Antibody Fv variants against a Pseudomonas phage tail assembly chaperone-like domain-containing protein

Target, the phage tail assembly chaperone-like domain-containing protein from Pseudomonas (possibly one domain of it): MMKALIQDGAVVGFVTGDAMGERLPEGLPVGVGWRFERGVFSAPIDAPLPGVSLLVERAWRDGELAQWLWLRDRHRDQLDLAVDTTLTSEQFSALLIYLQALRDWPQSNAFPDVSARPMPPTFLEQMRMDQ

Starting Fv (numbered sequentially along each chain, with H: for heavy, L: for light and no prefix for target residues): VH: QVQLVQSGAEVKKPGASVKVSCKAFGYTFTWYSMHWVRQAPGQGLEWVGWINPFLDSTNYAQKFQGRVTMTRDTSISTAYMELSRLRSDDTAVYYCARSDEDKYYFDIWGQGTMVTVSS VL: DIQMTQSPSSVSASVGDRVTIACRASESIGYSVNWYQQRPGKAPQLLIYAADNLYSGVPSRFSGSGSGTDFTLTINSLQPEDFATYYCQQHFDGQWTFGGGTKLEIK

Co-folded model of the target and the binder:
Amino acid sequence: MMKALIQDGAVVGFVTGDAMGERLPEGLPVGVGWRFERGVFSAPIDAPLPGVSLLVERAWRDGELAQWLWLRDRHRDQLDLAVDTTLTSEQFSALLIYLQALRDWPQSNAFPDVSARPMPPTFLEQMRMDQ
Amino acid sequence: QVQLVQSGAEVKKPGASVKVSCKAFGYTFTWYSMHWVRQAPGQGLEWVGWINPFLDSTNYAQKFQGRVTMTRDTSISTAYMELSRLRSDDTAVYYCARSDEDKYYFDIWGQGTMVTVSS
Amino acid sequence: DIQMTQSPSSVSASVGDRVTIACRASESIGYSVNWYQQRPGKAPQLLIYAADNLYSGVPSRFSGSGSGTDFTLTINSLQPEDFATYYCQQHFDGQWTFGGGTKLEIK
């Protein structure tokens, strides 16, 4: 079930699963920048609230971490079991570098400029395309 | 057992440097970030910075930028914090603390290292 | 920089009492708050993470709540071992800021 993330009275992203968020009403096209006040979603009439781009970009970063963390966990499990790893050592190092860059992204002077996002290693983009 | 063991107490003069060590036991050292937190006598906790031991990357609190250096030696599972140009208000207990990369909390702490800066 | 304002700075209470400690962030930080207990002469220990999640092995008399700017730690039915200093800590902006602490003393 998809739910809205609210910060400072505005929709800043969407979550699924057990994460805390506000339930989306049927038939209402709730989007980023909508208002949420006293349990009611309303469409933006004017420009988005100040700071919304920072919150949206942080939510993107969180989603990107969540998409790829299982690869780190699997590799560590495979090492613990002393079985052949699915990722090469080079791929695993590149993954960890990318995950750390994602964690550091909100502290960057370039944040929240989408054009300056950490770049994923090529094999992650290929995995995303093969899905 | 999972634990962090720090080097012993230090007495330093103003203007000197101190290097505190933190040795990790019972877990894979490179899988967790290592943070440093200090506490002046009778005062609260103050975050100094962290190091990622796998990547050898660091992040320092703005107050300490330019005076602190965090390093590690992965062959002996040891993190280090060096603070330079010491002043009397750097007198504190310095803790190392392990952080879970995913949950952003300090679950294992060292015993603390008292650093005293006096003329 | 995000400041964490903790109140009260100290509280005196008896075994069996219920105590609530507050922490306020200078800007909205979602759920990015942890709570630590520090007994005299000891390193801090984690109690609560992500505002309201009880860390493994922590007694159920401890609970956390809040989101955004206002957070609380509640101790139901104080025990002798709970007399300590409590710190909130934010991690929202990559600068790991602690509150000033609340010292809980025996009345």
């Amino acid at each position: 079930m998809m739910k809205a993330l609210i910060q400072d009275g505005a929709v800043v992203g969407f979550v699924t699963g057990d994460a805390m968020g506000e339930r989306l009403p049927e038939g209402l096209p709730v989007g980023v920048g909508w208002r949420f006040e006293r349990g009611v979603f309303s469409a933006p009439i004017d420009a988005p609230l100040p700071g919304v781009s920072l919150l949206v970009e942080r939510a993107w970063r969180d989603g990107e971490l969540a998409q790829w963390l299982w690869l780190r966990d699997r590799h560590r499990d495979q090492l613990d079991l002393a079985v052949d790893t699915t990722l090469t050592s080079e791929q695993f190092s590149a993954l960890l570098i990318y995950l750390q860059a994602l964690r550091d992204w909100p502290q960057s002077n370039a944040f929240p400029d989408v054009s300056a996002r950490p770049m994923p290693p090529t094999f992650l983009e290929q995995m995303r395309m093969d899905q | 057992q999972v634990q962090l063991v720090q080097s012993g107490a230090e007495v330093k003069k103003p203007g000197a440097s101190v290097k505190v060590s933190c040795k990790a036991f019972g877990y894979t050292f490179t899988w967790y970030s290592m943070h440093w937190v200090r506490q002046a006598p009778g005062q609260g906790l103050e975050w100094v910075g962290w190091i990622n031991p796998f990547l050898d990357s660091t992040n320092y609190a703005q107050k300490f930028q330019g005076r602190v250096t965090m390093t590690r030696d992965t062959s002996i599972s040891t993190a280090y914090m060096e603070l330079s140009r010491l002043r009397s208000d750097d007198t504190a207990v310095y803790y190392c603390a392990r952080s879970d990369e995913d949950k952003y909390y300090f679950d294992i702490w060292g015993q603390g290292t008292m650093v005293t800066v006096s003329s | 920089d995000i400041q964490m304002t903790q109140s009260p700075s100290s509280v005196s209470a008896s075994v069996g009492d219920r105590v609530t400690i507050a922490c306020r962030a200078s800007e909205s930080i979602g759920y990015s708050v942890n709570w630590y207990q520090q007994r005299p002469g000891k390193a801090p220990q984690l109690l609560i993470y992500a505002a309201d999640n009880l860390y493994s092995g922590v007694p159920s008399r401890f609970s956390g709540s809040g989101s955004g700017t206002d957070f609380t730690l509640t101790i139901n039915s104080l025990q002798p071992e709970d007399f300590a200093t409590y710190y909130c800590q934010q991690h929202f902006d990559g600068q790991w800021t602690f509150g000033g602490g609340t010292k809980l003393e025996i009345k």

All structures and effects on binding described here were computed by a prediction model, and none was measured in a laboratory.

Giving the starting Fv the mutation H:W31Y resulted in an improvement in predicted binding. In CDR-H1, the tryptophan had rested against target R76. Tyrosine kept that contact and also lay against D80 and hydrogen-bonded to it, while L:S28 gained a hydrogen bond to D8. A ring tipped with a hydroxyl probably suited the neighboring arginine and aspartate. This variant became the template.

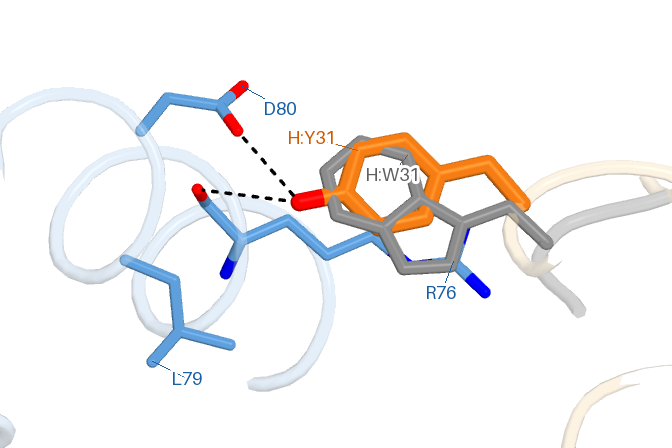
H:W31Y, with the old side chain in gray, the new one in orange and target residues R76, L79 and D80 in blue. These views use one predicted model apiece and draw its polar contacts as dashes; a bond that most other predictions lack is treated as absent in the text.

For H:F54Y, the computed verdict was a roughly equivalent binder. This CDR-H2 ring sat against target F92 and L96 with either residue. The added hydroxyl formed a hydrogen bond to S93, while the bond from L:S28 to D8 disappeared. With no evident net benefit, the template kept phenylalanine.

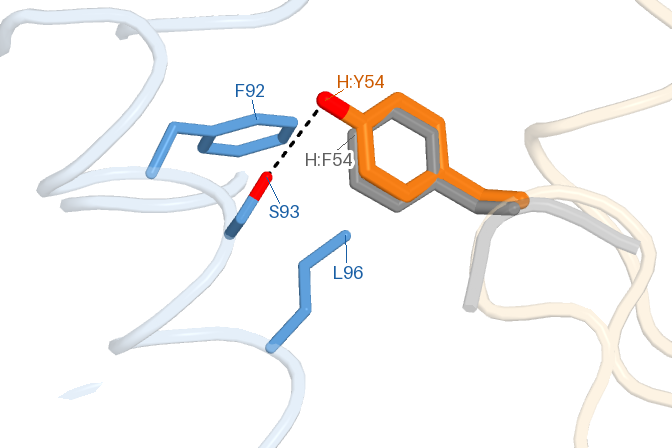
H:F54Y beside target F92, S93 and L96.

The H:D102M variant showed far poorer predicted binding. The aspartate, in CDR-H3, had formed a salt bridge with R72, and with uncharged methionine the Fv could not be placed reliably on the target. This suggested that the charge pair mattered, and the aspartate stayed.

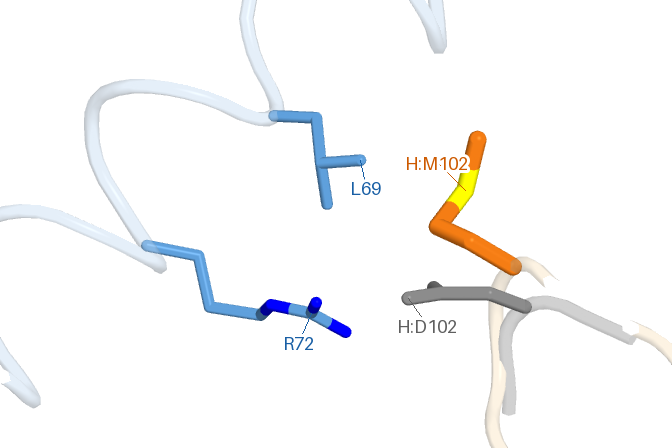
H:D102M beside target L69 and R72.

Compared with the template, H:S33N ranked far lower for predicted binding. The CDR-H1 serine had made no consistent contact with the target, and the variant had no dependable binding geometry, so the contacts did not explain the drop. Serine was retained.

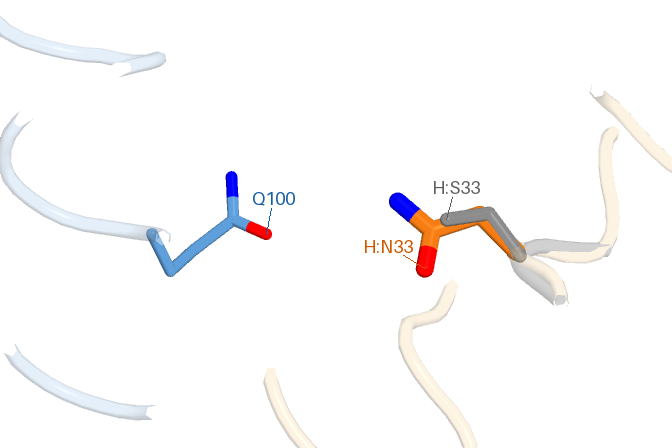
H:S33N near target Q100, with the variant superimposed on the template's pose.

Introducing L:G30E brought a gain in predicted binding. The CDR-L1 glycine had only grazed Q7 and D8, and glutamate was similarly peripheral to Q7, L55 and R58. Elsewhere, H:F54 picked up contact with S93, H:E101 lost its packing against R103, and L:S28 lost its bond to D8. A negative charge near R58 may have helped, though such faint contacts gave no firm explanation. The template now carried H:W31Y+L:G30E.

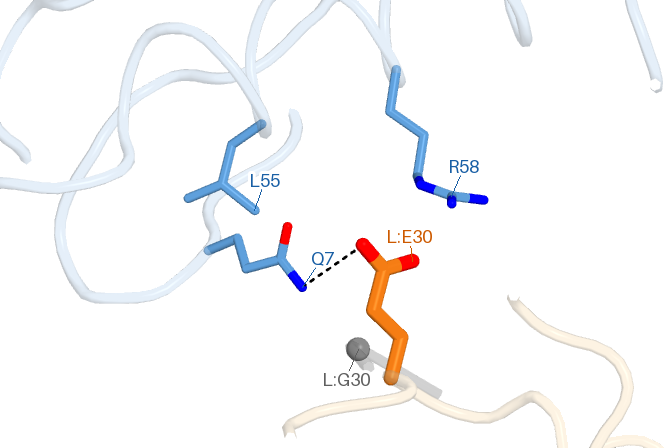
L:G30E beside target Q7, L55 and R58.

For H:D102M on this new template, the predicted verdict was a severely impaired binder. Aspartate had paired with R72 while lying close to the like-charged D73. Methionine instead settled against L65 and L69, and the Fv shifted, adding a backbone hydrogen bond between H:Y31 and R76 and packing between H:E101 and R103. Neither these contacts nor the removal of a charge near D73 appeared to make up for the salt bridge. The mutation was dropped.

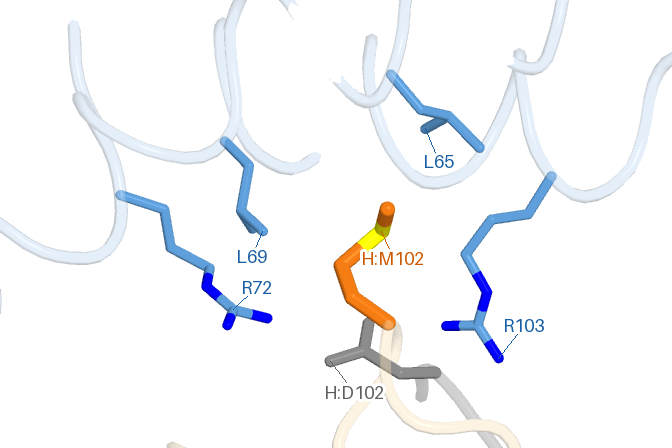
H:D102M among target L65, L69, R72 and R103.

The L:E30Y variant showed much weaker binding in the prediction. Glutamate had skirted Q7, L55 and R58, whereas tyrosine leaned on target L5 and the Fv changed position. The bulky ring may have favored a poorer arrangement, or the negative charge may have been missed. Glutamate was kept.

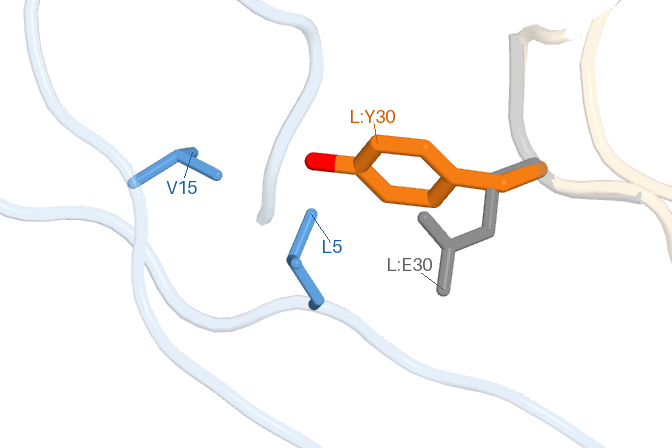
L:E30Y near target L5 and V15, with the template superimposed on the variant's pose.

Set against the template, H:Y31K ranked far lower for computed binding. Tyrosine had covered R76 and hydrogen-bonded to D80, while lysine yielded no trustworthy complex. Lysine could in principle have paired with D80, but it lacked the ring and brought a positive charge near R76, either of which may have hurt. It was not carried forward.

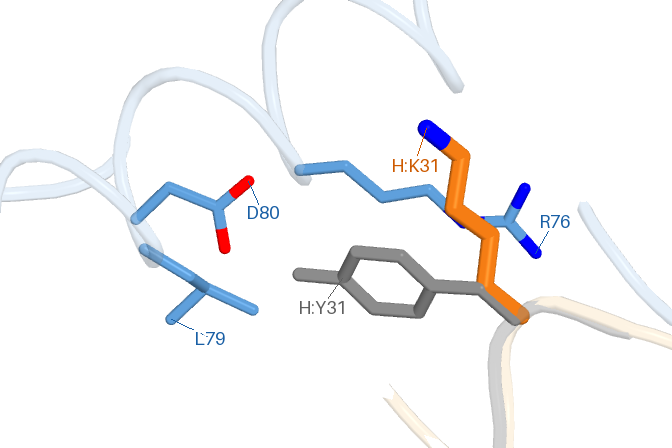
H:Y31K overlaid on the template's pose, with target R76, L79 and D80.

Taking on H:E101D left predicted binding about the same. In CDR-H3, the glutamate had formed salt bridges with R72, R76 and R103. Aspartate, shorter by one carbon, simply lay against R103. A negative charge near these arginines may therefore have been enough even without direct pairing. The template kept glutamate.

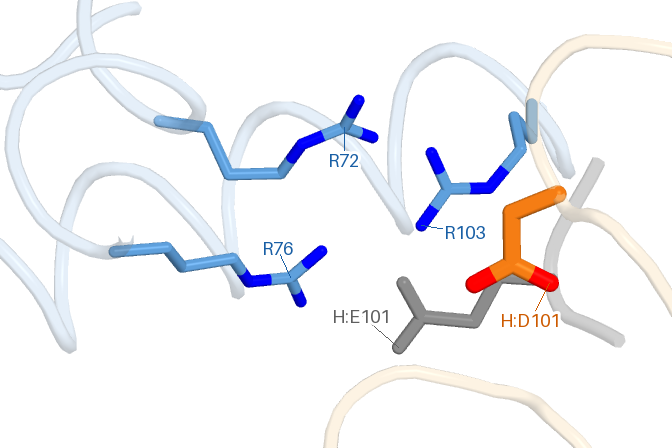
H:E101D beside target R72, R76 and R103.

The computed verdict on H:Y31M was a much poorer binder. Methionine gave no reliable placement in exchange for the tyrosine's contacts with R76 and D80. Because it is uncharged, this suggested that the missing ring and hydroxyl mattered, beyond any repulsion that lysine had introduced. Tyrosine remained.

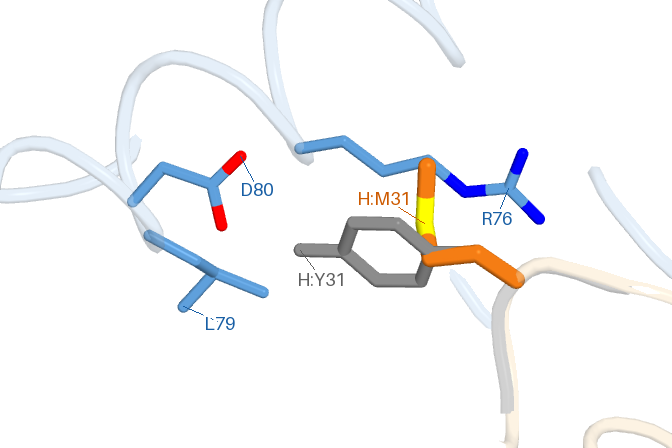
H:Y31M overlaid on the template's pose, with target R76, L79 and D80.

The L:D93S variant showed a large loss of predicted binding. The CDR-L3 aspartate had been linked to Q107 by a backbone hydrogen bond. With serine the Fv moved, that bond was absent, and the residue only brushed R58. The aspartate may have helped hold the loop in a shape that allowed the bond, and it stayed in the template.

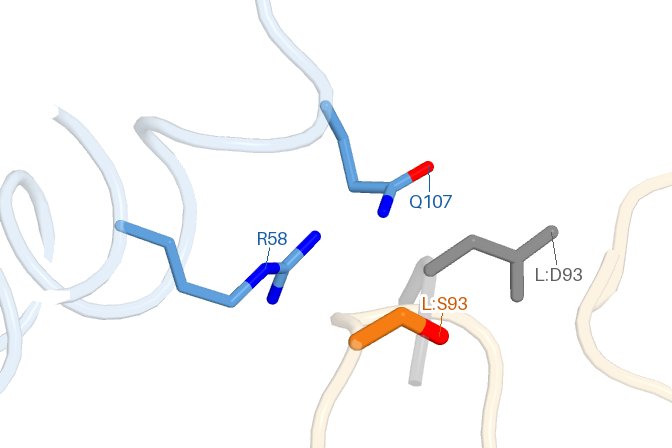
L:D93S beside target R58 and Q107.

Relative to the template, H:E101F ranked far lower for predicted binding. Phenylalanine removed the charge that had engaged R72, R76 and R103, and no convincing complex emerged. Together with the tolerated aspartate, this implied that the arginine cluster favored an acidic residue over a large nonpolar one. The template was unchanged.

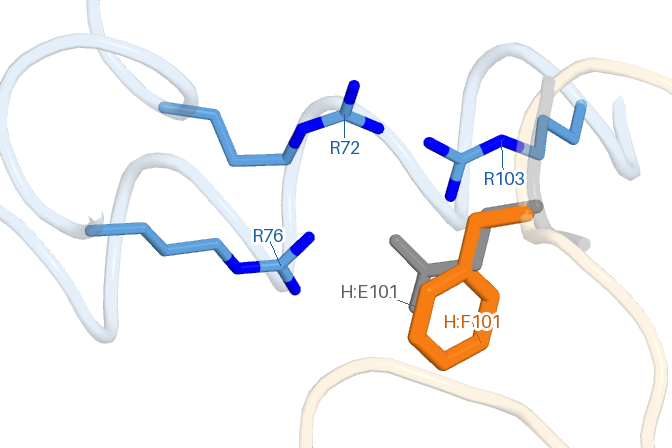
H:E101F overlaid on the template's pose, with target R72, R76 and R103.

Introducing H:D102T resulted in a steep fall in predicted binding. Threonine traded the salt bridge to R72, and the proximity to D73, for contact with L69. The adjacent H:E101 gained packing against R103 but lost its salt bridge with R76. As with methionine, nonpolar contact seemed a poor substitute for the charge pair, and aspartate was retained.

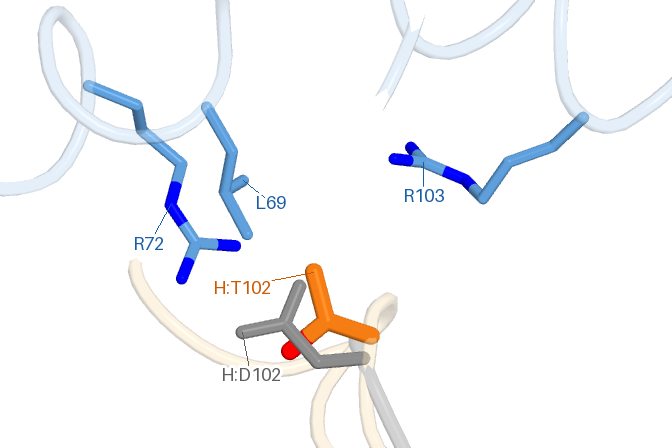
H:D102T beside target L69, R72 and R103.

For L:G94H, the modelled verdict was a greatly impaired binder. The CDR-L3 glycine had scarcely reached Q107, whereas histidine lay against R103 and hydrogen-bonded to its backbone. These added contacts did not account for the loss. The loop may have needed glycine's small size or backbone freedom. The mutation was set aside.

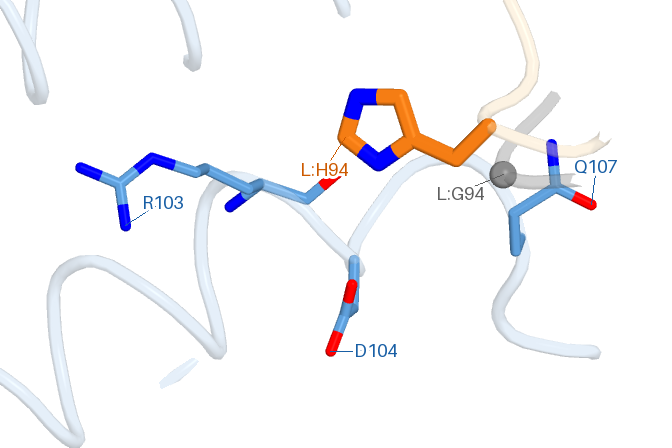
L:G94H beside target R103, D104 and Q107.

The H:Y31N variant showed far poorer computed binding. Tyrosine had engaged both R76 and D80, while the asparagine variant could not be positioned with confidence. Asparagine can form hydrogen bonds, but it probably lacked the reach and broad face of an aromatic side chain. Tyrosine was kept.

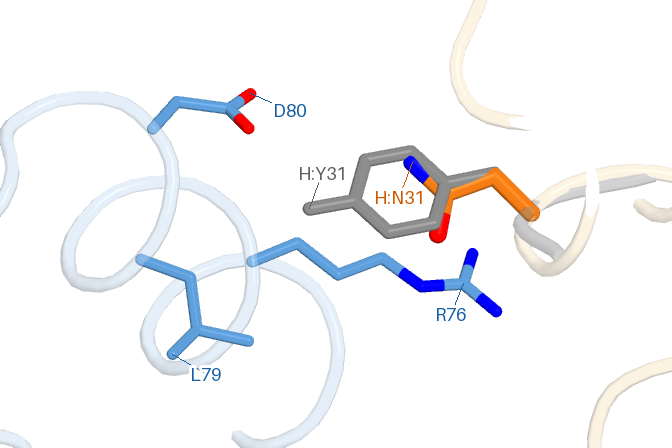
H:Y31N overlaid on the template's pose, with target R76, L79 and D80.

The best design was H:W31Y+L:G30E. It ranked far above the starting Fv for predicted binding, and its interface was modelled with moderate confidence.

Final Fv: VH: QVQLVQSGAEVKKPGASVKVSCKAFGYTFTYYSMHWVRQAPGQGLEWVGWINPFLDSTNYAQKFQGRVTMTRDTSISTAYMELSRLRSDDTAVYYCARSDEDKYYFDIWGQGTMVTVSS VL: DIQMTQSPSSVSASVGDRVTIACRASESIEYSVNWYQQRPGKAPQLLIYAADNLYSGVPSRFSGSGSGTDFTLTINSLQPEDFATYYCQQHFDGQWTFGGGTKLEIK

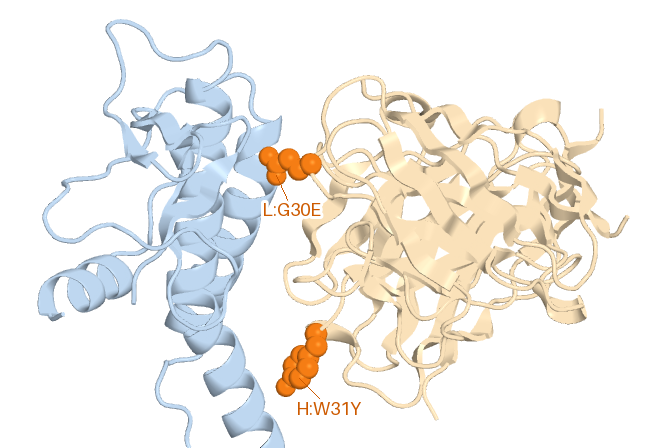
The whole final complex, with the target in pale blue, the Fv in pale orange and the side chains of H:W31Y+L:G30E as orange spheres.

Overall, the predictions favored acidic CDR-H3 residues facing the target's helical arginines R72, R76 and R103: glutamate or aspartate at H:101, and aspartate at H:102 despite the nearby D73. At H:31 they favored an aromatic ring against R76, preferably tyrosine, which also bonded to D80. Either phenylalanine or tyrosine served at H:54 against target F92 and L96. In the light chain, they preferred glutamate at L:30 on the edge of the interface, with aspartate at L:93 and glycine at L:94 near Q107. Further contacts came from positions that were never varied: H:L55 with L96 and I97, H:W50 with Q100, H:Y104 with R103, and L:F92 with R58.

The predictions disfavored uncharged replacements at H:101, H:102 and L:93, nonaromatic residues at H:31, tyrosine at L:30, and the larger side chains tried at H:S33 and L:G94. An extra hydrogen bond or nonpolar contact was not in itself a sign of better predicted binding, especially when it came at the cost of an acidic group near the arginines.